The target is a bacterial DNA replication protein. The binding site runs along a pair of its helices and the loop between them, and extends to a loop near the start of the chain. All structures and effects on binding described here come from calculation, not from experiment.

The target sequence: MNSPKITQIPLDLGHRTAFGRENFLVTESNSEAVAWVDKWPAWPTPVTILYGPAASGKSHLLSVWCDKTNASSISPHVVADYSRTQLERKKITPVAVDRADFLIGDIEGERGLFHLYNAVKESGATMMMTSCVPPSELDFVLPDLASRLRAAQTVRINPPDDTLLSAVLVKLFADRQLKVSTDVIRYLVPRMERSLDAAVKLVSDADKLALSEKKGITVPLVRQILMKNLG

The starting binder, a helical miniprotein of 83 residues: GNRQLEYIEEIFVQMGADPEEILRLLAELAAILDPDNEADRRFFEGAGEELDELREEEDFKSPKAQEYIAQFRAREKEFRAAQ

The two are predicted to dock like this:
């Protein structure tokens, strides 16, 4: 039917094309999370919380799961309204909520999530949520929700290690036929945000700056980029 | 050969990686590439032939090295199947 990749290409400077599960990198940092997603639909419990720091790949892995399951992706901002108006009228499909931790601490958000959780369980459907921290570290207002989410399957995902991030940077520079020294890679990796999106943007910014200054990609040049990105 | 793959290999050699580690990194990199992305498709052009030549060299005959080559080749096959 609709292919969101086609209609969105002109405006997405950092958008990756849709990853199929076979294209998602399996590393030591994410292998447990990927294996868990692969077990669907044979999950022993219906609700999974995928947690990890910003840029760990949690949103992308959730997107992979949504594509596989045709899950309804519900923004945390509208969960309360969705739960009040939509659940009684809709067939329950698998459900995804990216950054469900945004709902915790707000009574209306927690009530909405609790109702959604119950509806999914009662229907026999499955649910995947992401969070930046595990449920044990969230300050719930509703004890009933706390008990449910703390009993849910939790799966950790971490960002790629230094070695893989180095490989990604080298490949991205090579894609643009930009020569870089090992000193540049060694400088960047401990100082940059540890994500694929950050690597893509950094290499793009470095390409633009090197062109405008008619210079190669050097440590001073990438330092300028990193200083700007701290803002 | 594949000039992009050769360049990437040269960089990792300069960073102190041994042949087995280079193959591991190439296999892991290949796993994250997207068949719908033109640059990622170009990365695989000629790469299989380059790895086949390396497979015959003594430095790449270890069981672990062969495993990484096989992983890379399996990923390349998936790219060809996806177009």
């Amino acid at each position: 039917m609709n292919s969101p990749k086609i209609t969105q290409i002109p405006l997405d400077l950092g958008h990756r094309t849709a990853f199929g599960r076979e294209n998602f990198l399996v590393t030591e940092s994410n292998s447990e999370a990927v294996a868990w997603v692969d077990k669907w639909p044979a999950w022993p419990t219906p609700v999974t919380i995928l947690y990890g720091p910003a840029a760990s790949g949690k949103s992308h892995l959730l997107s992979v799961w949504c594509d596989k399951t045709n899950a309804s992706s519900i923004s945390p901002h509208v969960v309360a309204d969705y739960s009040r108006t939509q659940l009684e009228r809709k067939k329950i499909t698998p459900v995804a909520v990216d950054r469900a931790d945004f709902l915790i601490g707000d009574i209306e958000g927690e009530r909405g999530l609790f109702h959604l959780y119950n509806a999914v369980k009662e229907s026999g459907a499955t649910m995947m949520m992401t969070s930046c921290v595990p449920p044990s570290e969230l300050d719930f207002v509703l004890p009933d929700l706390a008990s449910r989410l703390r009993a849910a399957q939790t799966v950790r995902i971490n960002p790629p290690d230094d070695t893989l991030l180095s490989a990604v940077l080298v490949k991205l520079f090579a894609d643009r036929q930009l020569k870089v020294s090992t000193d540049v890679i060694r400088y960047l990796v401990p100082r940059m945000e540890r994500s694929l999106d950050a690597a893509v943007k950094l290499v793009s910014d470095a390409d633009k700056l090197a062109l405008s200054e008619k210079k190669g990609i050097t440590v001073p040049l990438v330092r300028q980029i990193l200083m700007k990105n701290l803002g | 050969g594949n000039r992009q793959l050769e360049y990437i290999e040269e960089i990792f050699v300069q960073m102190g990686a041994d042949p087995e580690e280079i193959l591991r990194l190439l296999a892991e990199l290949a796993a994250i590439l997207d068949p719908d992305n033109e640059a990622d498709r170009r990365f695989f052009e000629g790469a299989g032939e380059e790895l086949d030549e390396l497979r015959e060299e003594e430095d790449f005959k270890s069981p672990k090295a062969q495993e990484y080559i096989a992983q890379f080749r399996a990923r390349e096959k998936e790219f060809r199947a996806a177009q």

At the outset, the binder's first helix lies along the target from Ser166 to Arg186, and its second helix reaches target Thr163, Val168 and Leu25. Binder Asp40, in the third helix, forms a salt bridge with target Lys171. Each variant is compared with the reference, the best design up to that point, which is initially the starting binder.

## Ile32 to Leu

What happens when binder Ile32, in the second helix, changes to Leu? The substitution is predicted to be neutral. Both side chains rest against target Leu25. They are hydrophobic isomers, and this contact seems indifferent to where the chain branches. The reference keeps Ile32.

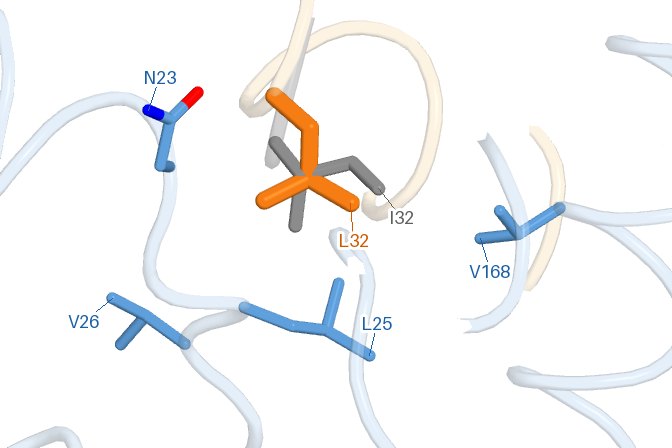
Ile32 to Leu near target Asn23, Leu25, Val26 and Val168, with the old side chain in gray, the new one in orange and target residues in blue. Here and below, any dashes link polar atoms that lie close in one sampled model; only those that persist from model to model count as bonds in the text.

## Phe43 to Met

How does the third helix respond to changing binder Phe43 to Met? This variant scores far below the reference. Phe43 lies against target Lys171, whereas with Met the binder has no reliable predicted placement. A flat, rigid ring may support the lysine's long hydrocarbon stem, or the binder's own fold, better than a flexible chain does. Phe43 stays.

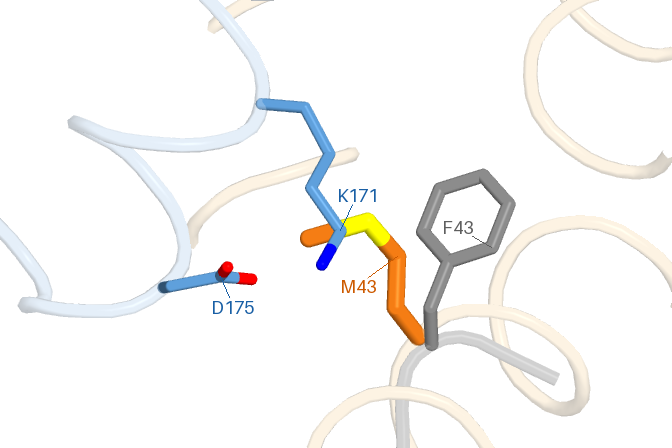
Phe43 to Met beside target Lys171 and Asp175, with the variant laid onto the earlier design's pose.

## Phe12 to Leu

And if binder Phe12, in the first helix, changes to Leu? The substitution is predicted to be beneficial. Phe12 touches target Ser166 and Ala167, while Leu touches only Ala167, and the binder shifts. Binder Met15 now reaches Ser166, and binder Gln4 trades its hydrogen bond to target Asp175 for one to the backbone of Ala174. Small target side chains leave the helix surface close at hand, so a less bulky hydrophobic residue may seat more comfortably. This variant becomes the reference.

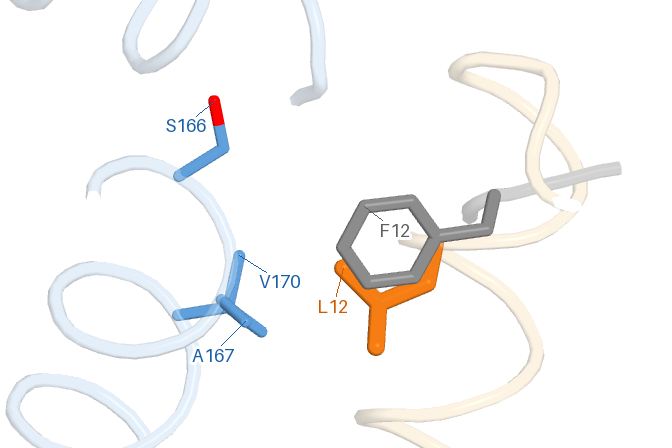
Phe12 to Leu with target Ser166, Ala167 and Val170.

## Gln14 to Tyr

What follows from changing binder Gln14 to Tyr, further along the same helix? The variant falls far below the reference in score. Gln14 leans on target Thr182, and its backbone hydrogen-bonds to Arg186. With Tyr, the modelled placement is too uncertain to assign contacts. The large ring may be hard to accommodate here, and the substitution is dropped.

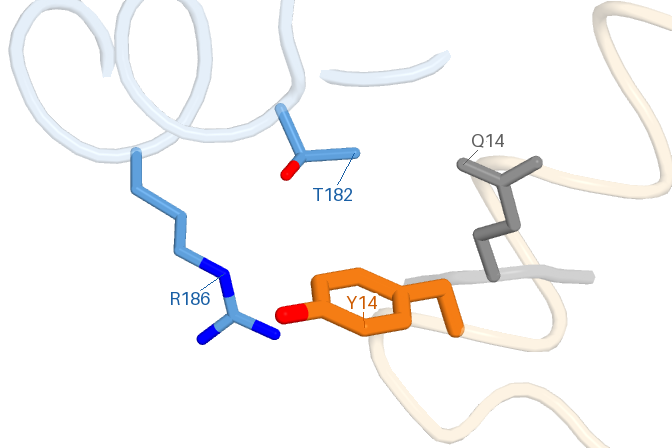
Gln14 to Tyr near target Thr182 and Arg186.

## Glu50 to Leu

What does changing binder Glu50 to Leu do in the third helix? It is predicted to be deleterious. Neither residue has a lasting contact with the target, yet the binder moves and loses the hydrogen bond from its Gln14 backbone to target Arg186. Replacing a charge with a hydrophobic group might alter how the binder's helices fit together, but the contacts do not reveal the cause. Glu50 is retained.

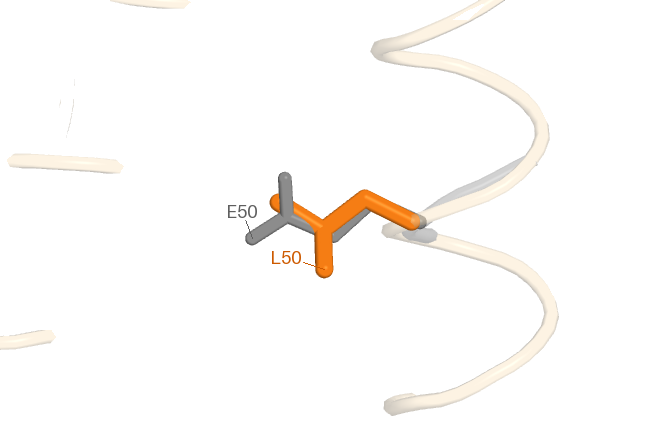
Glu50 to Leu, with the old binder laid onto the new pose and no target residue close enough to be drawn.

## Arg3 to Glu

Does reversing a charge, binder Arg3 to Glu, make a difference? The variant scores level with the reference. This position sits in the loop before the first helix, and neither side chain engages the target consistently, which probably explains the tolerance. The reference is unchanged.

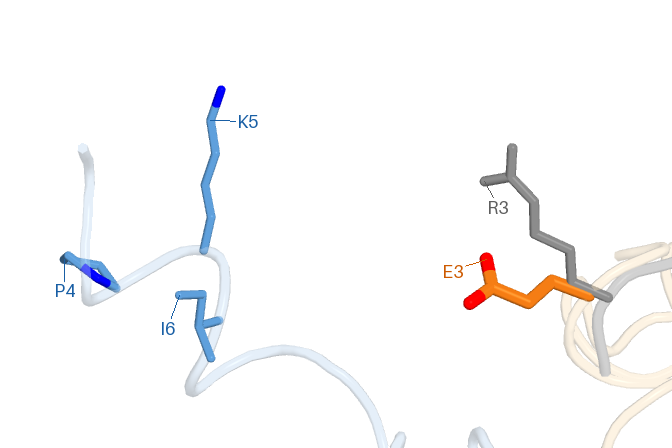
Arg3 to Glu with target Pro4, Lys5 and Ile6.

## Pro19 to Leu

What about binder Pro19 to Leu, at the start of the second helix? The predicted effect is neutral. Neither residue holds a contact with the target, although the pose shifts: binder Gln4 recovers its hydrogen bond to target Asp175, and binder Ile32 leaves target Leu25. That gain and loss may offset each other. Pro19 remains.

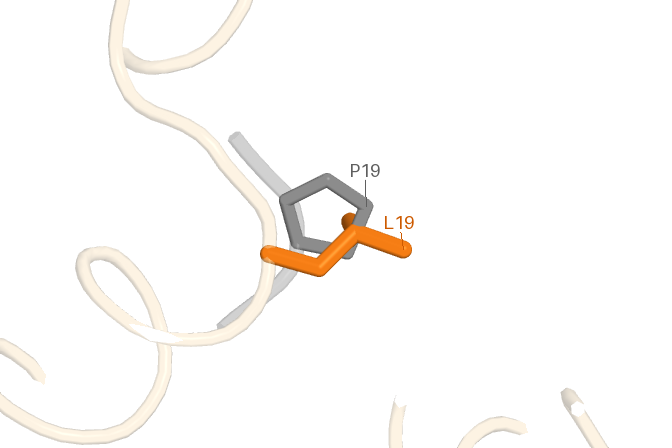
Pro19 to Leu, with the old binder laid onto the new pose and no target residue near enough to show.

## Gln14 to Glu

How does the design fare with binder Gln14 changed to Glu? It scores above the reference. Glu is nearly the same shape as Gln and keeps both the contact with target Thr182 and the backbone hydrogen bond to Arg186. Its negative charge could suit the nearby arginine, but no salt bridge appears.

The differences lie elsewhere, as the binder repositions. Binder Gln4 switches from the target's Ala174 backbone to Asp175, and binder Gln71 meets target Leu25. Meanwhile, binder Leu12 and Ile32 ease away from target Ala167 and Leu25, respectively, and binder Glu28 approaches the like-charged target Asp161. These mixed changes give no single explanation for the gain. Glu14 joins Leu12 in the new reference.

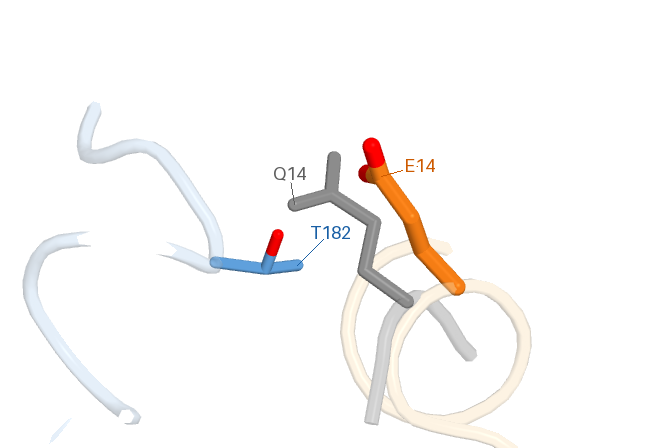
Gln14 to Glu beside target Thr182, with the old binder laid onto the new pose.

## Leu12 to Glu

What if binder Leu12 changes to Glu? The substitution is predicted to be strongly deleterious. Leu12 only grazes target Ala167 in the reference, yet with Glu no dependable pose emerges. Both Phe and Leu allow a modelled complex, which suggests that this position needs a nonpolar side chain. A carboxylate here would probably lose water without finding a charged partner. Leu12 is kept.

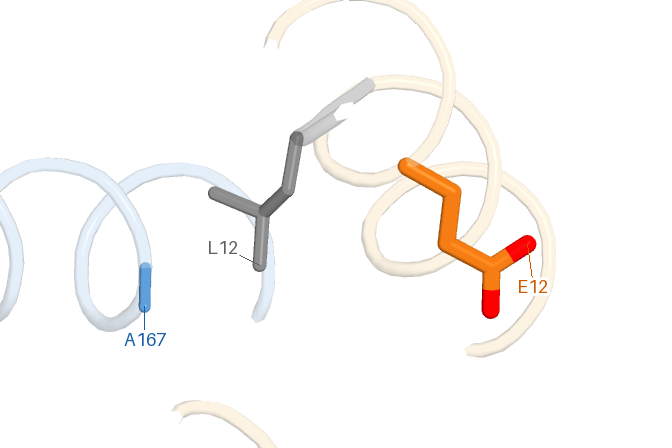
Leu12 to Glu near target Ala167, with the variant laid onto the earlier design's pose.

## Ala31 to Gln

What comes of changing binder Ala31 to Gln in the second helix? The prediction is beneficial. In the reference, Ala31 contributes only a hydrogen bond from its backbone to target His60. Gln preserves that bond, settles against target Phe24 and Leu25, and hydrogen-bonds to the backbone of that leucine. Loops often leave backbone groups available for pairing, and Gln appears to have both the reach and the amide to use one. Gln31 is carried into the reference.

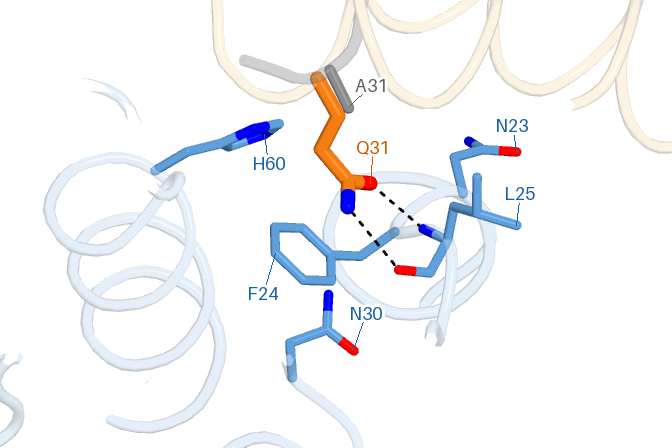
Ala31 to Gln among target Asn23, Phe24, Leu25, Asn30 and His60.

## Lys77 to Ala

In the fourth helix, what is the effect of binder Lys77 to Ala? The variant scores about the same as the reference. Neither side chain makes a persistent target contact, so the lysine seems dispensable. Nearby, binder Arg75 gains a hydrogen bond to target His60, without a discernible benefit. The substitution is not adopted.

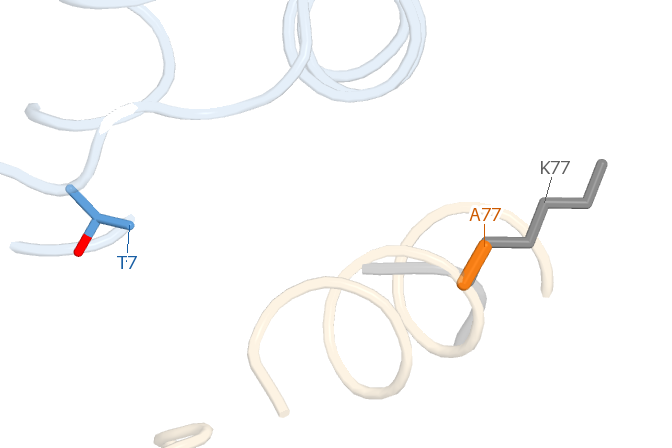
Lys77 to Ala with target Thr7.

## Ala39 to Asn

Does binder Ala39 to Asn, in the third helix, change the picture? It is predicted to be neutral. Both residues sit against target Asp175. Although an amide can donate a hydrogen bond to a carboxylate, none appears here, so the added polar group seems to go unused. Ala39 stays.

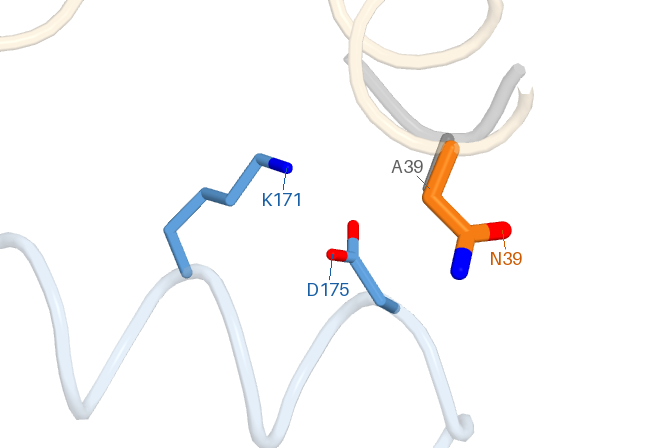
Ala39 to Asn beside target Lys171 and Asp175.

## Asn2 to Gly

What happens at the start of the binder when Asn2 changes to Gly? The score is essentially unchanged. Asn2 merely brushes target Ala174, and Gly, with no side chain, loses even that. Such a glancing contact at a chain end probably contributes little. The reference keeps Asn2.

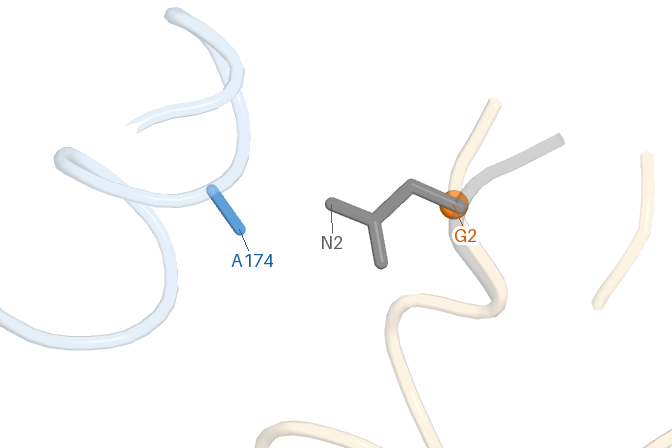
Asn2 to Gly near target Ala174.

## Glu14 to Ala

Where does binder Glu14 to Ala leave the design? It scores on a par with the reference. Ala gives up the contact with target Thr182 but keeps the backbone hydrogen bond to Arg186, and binder Arg75 gains a hydrogen bond to target His60. Since Ala does about as well as Glu, a negative charge is apparently not required, and the earlier gain over Gln cannot simply be credited to attraction to the arginine. Glu14 is retained.

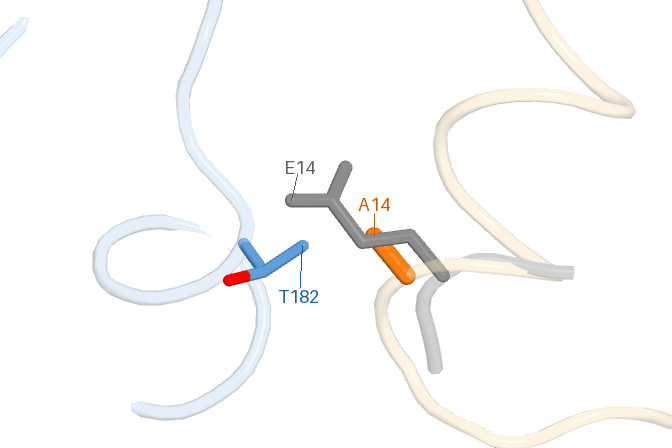
Glu14 to Ala beside target Thr182.

## Leu29 to Tyr

How does the second helix take binder Leu29 to Tyr? The variant scores far below the reference. Leu29 nestles against target Val168 and Lys171. Tyr still touches Val168 but exchanges Lys171 for target Leu196. Hydrogen bonds also disappear on opposite sides of the interface, from binder Gln4 to target Asp175 and from binder Glu78 to target His60. The longer, rigid side chain plausibly fits poorly and disturbs contacts well beyond its own. Leu29 remains.

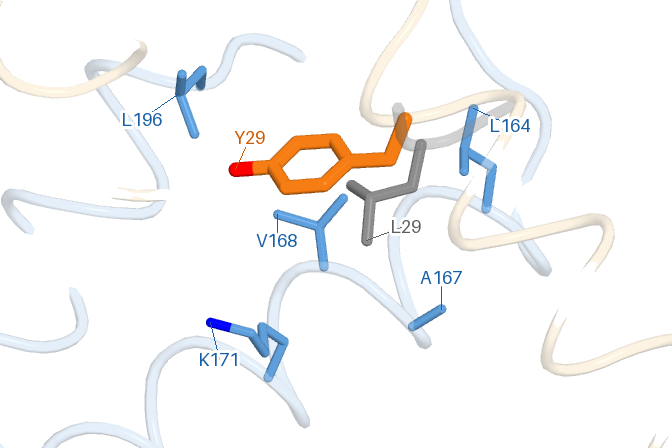
Leu29 to Tyr among target Leu164, Ala167, Val168, Lys171 and Leu196.

## Ala39 to Tyr

And what of binder Ala39 to Tyr? This substitution is predicted to be neutral. Like Ala and Asn, Tyr rests on target Asp175 and adds no further interaction. Tolerance of such different sizes suggests a position at the rim of the interface, with room to spare. The reference keeps Ala39.

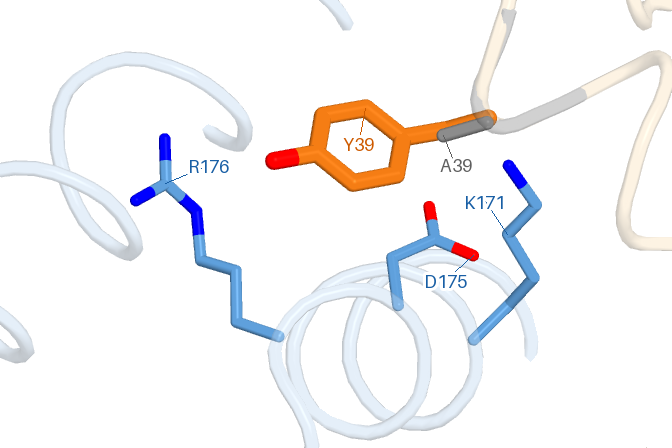
Ala39 to Tyr with target Lys171, Asp175 and Arg176.

## What the predictions favor

The best design combines Phe12 to Leu, Gln14 to Glu and Ala31 to Gln. It scores far above the starting binder, and its interface is modelled with confidence.

Its sequence: GNRQLEYIEEILVEMGADPEEILRLLAELAQILDPDNEADRRFFEGAGEELDELREEEDFKSPKAQEYIAQFRAREKEFRAAQ

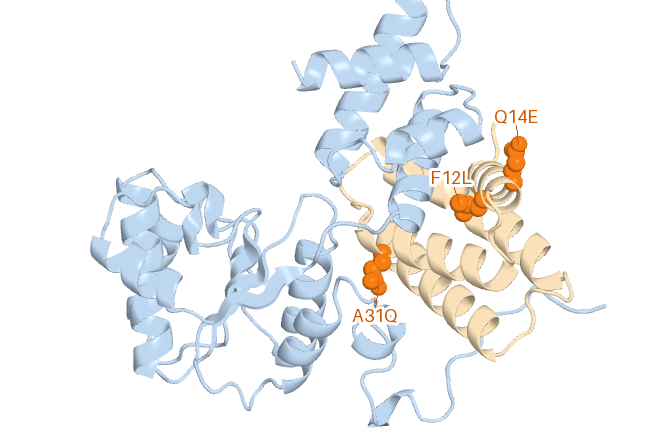
The whole final complex, with the target in pale blue, the binder in pale orange and the side chains that differ from the start as orange spheres.

The predictions favor hydrophobic side chains of suitable size along the target helix bearing Val168, Val170 and Lys171. Binder Ile8, Leu29, Leu33 and Phe43 gather around Lys171, while Asp40 pairs with its charge. Of these, positions 29 and 43 are tested and prefer Leu and Phe. Binder Tyr7, Ile11 and Met15 extend the modelled packing, and Gln4 and Tyr7 supply hydrogen bonds, though none of these is varied. Position 12 does best with Leu, and position 14 accepts Glu or Ala, with its backbone bonded to target Arg186.

At the target's Phe24 and Leu25 loop, the predictions favor Gln at binder position 31, which both packs and bonds to the backbone, and either Ile or Leu at 32. The binder's fourth helix adds contacts with target Asn23, Leu25 and His60. Binder positions 2, 3, 19, 39 and 77 tolerate the substitutions tried. The changes predicted to be worth avoiding are a negative charge at 12, a bulky Tyr at 14 or 29, Met in place of the ring at 43, and Leu at 50, even though that last position has no steady hold on the target.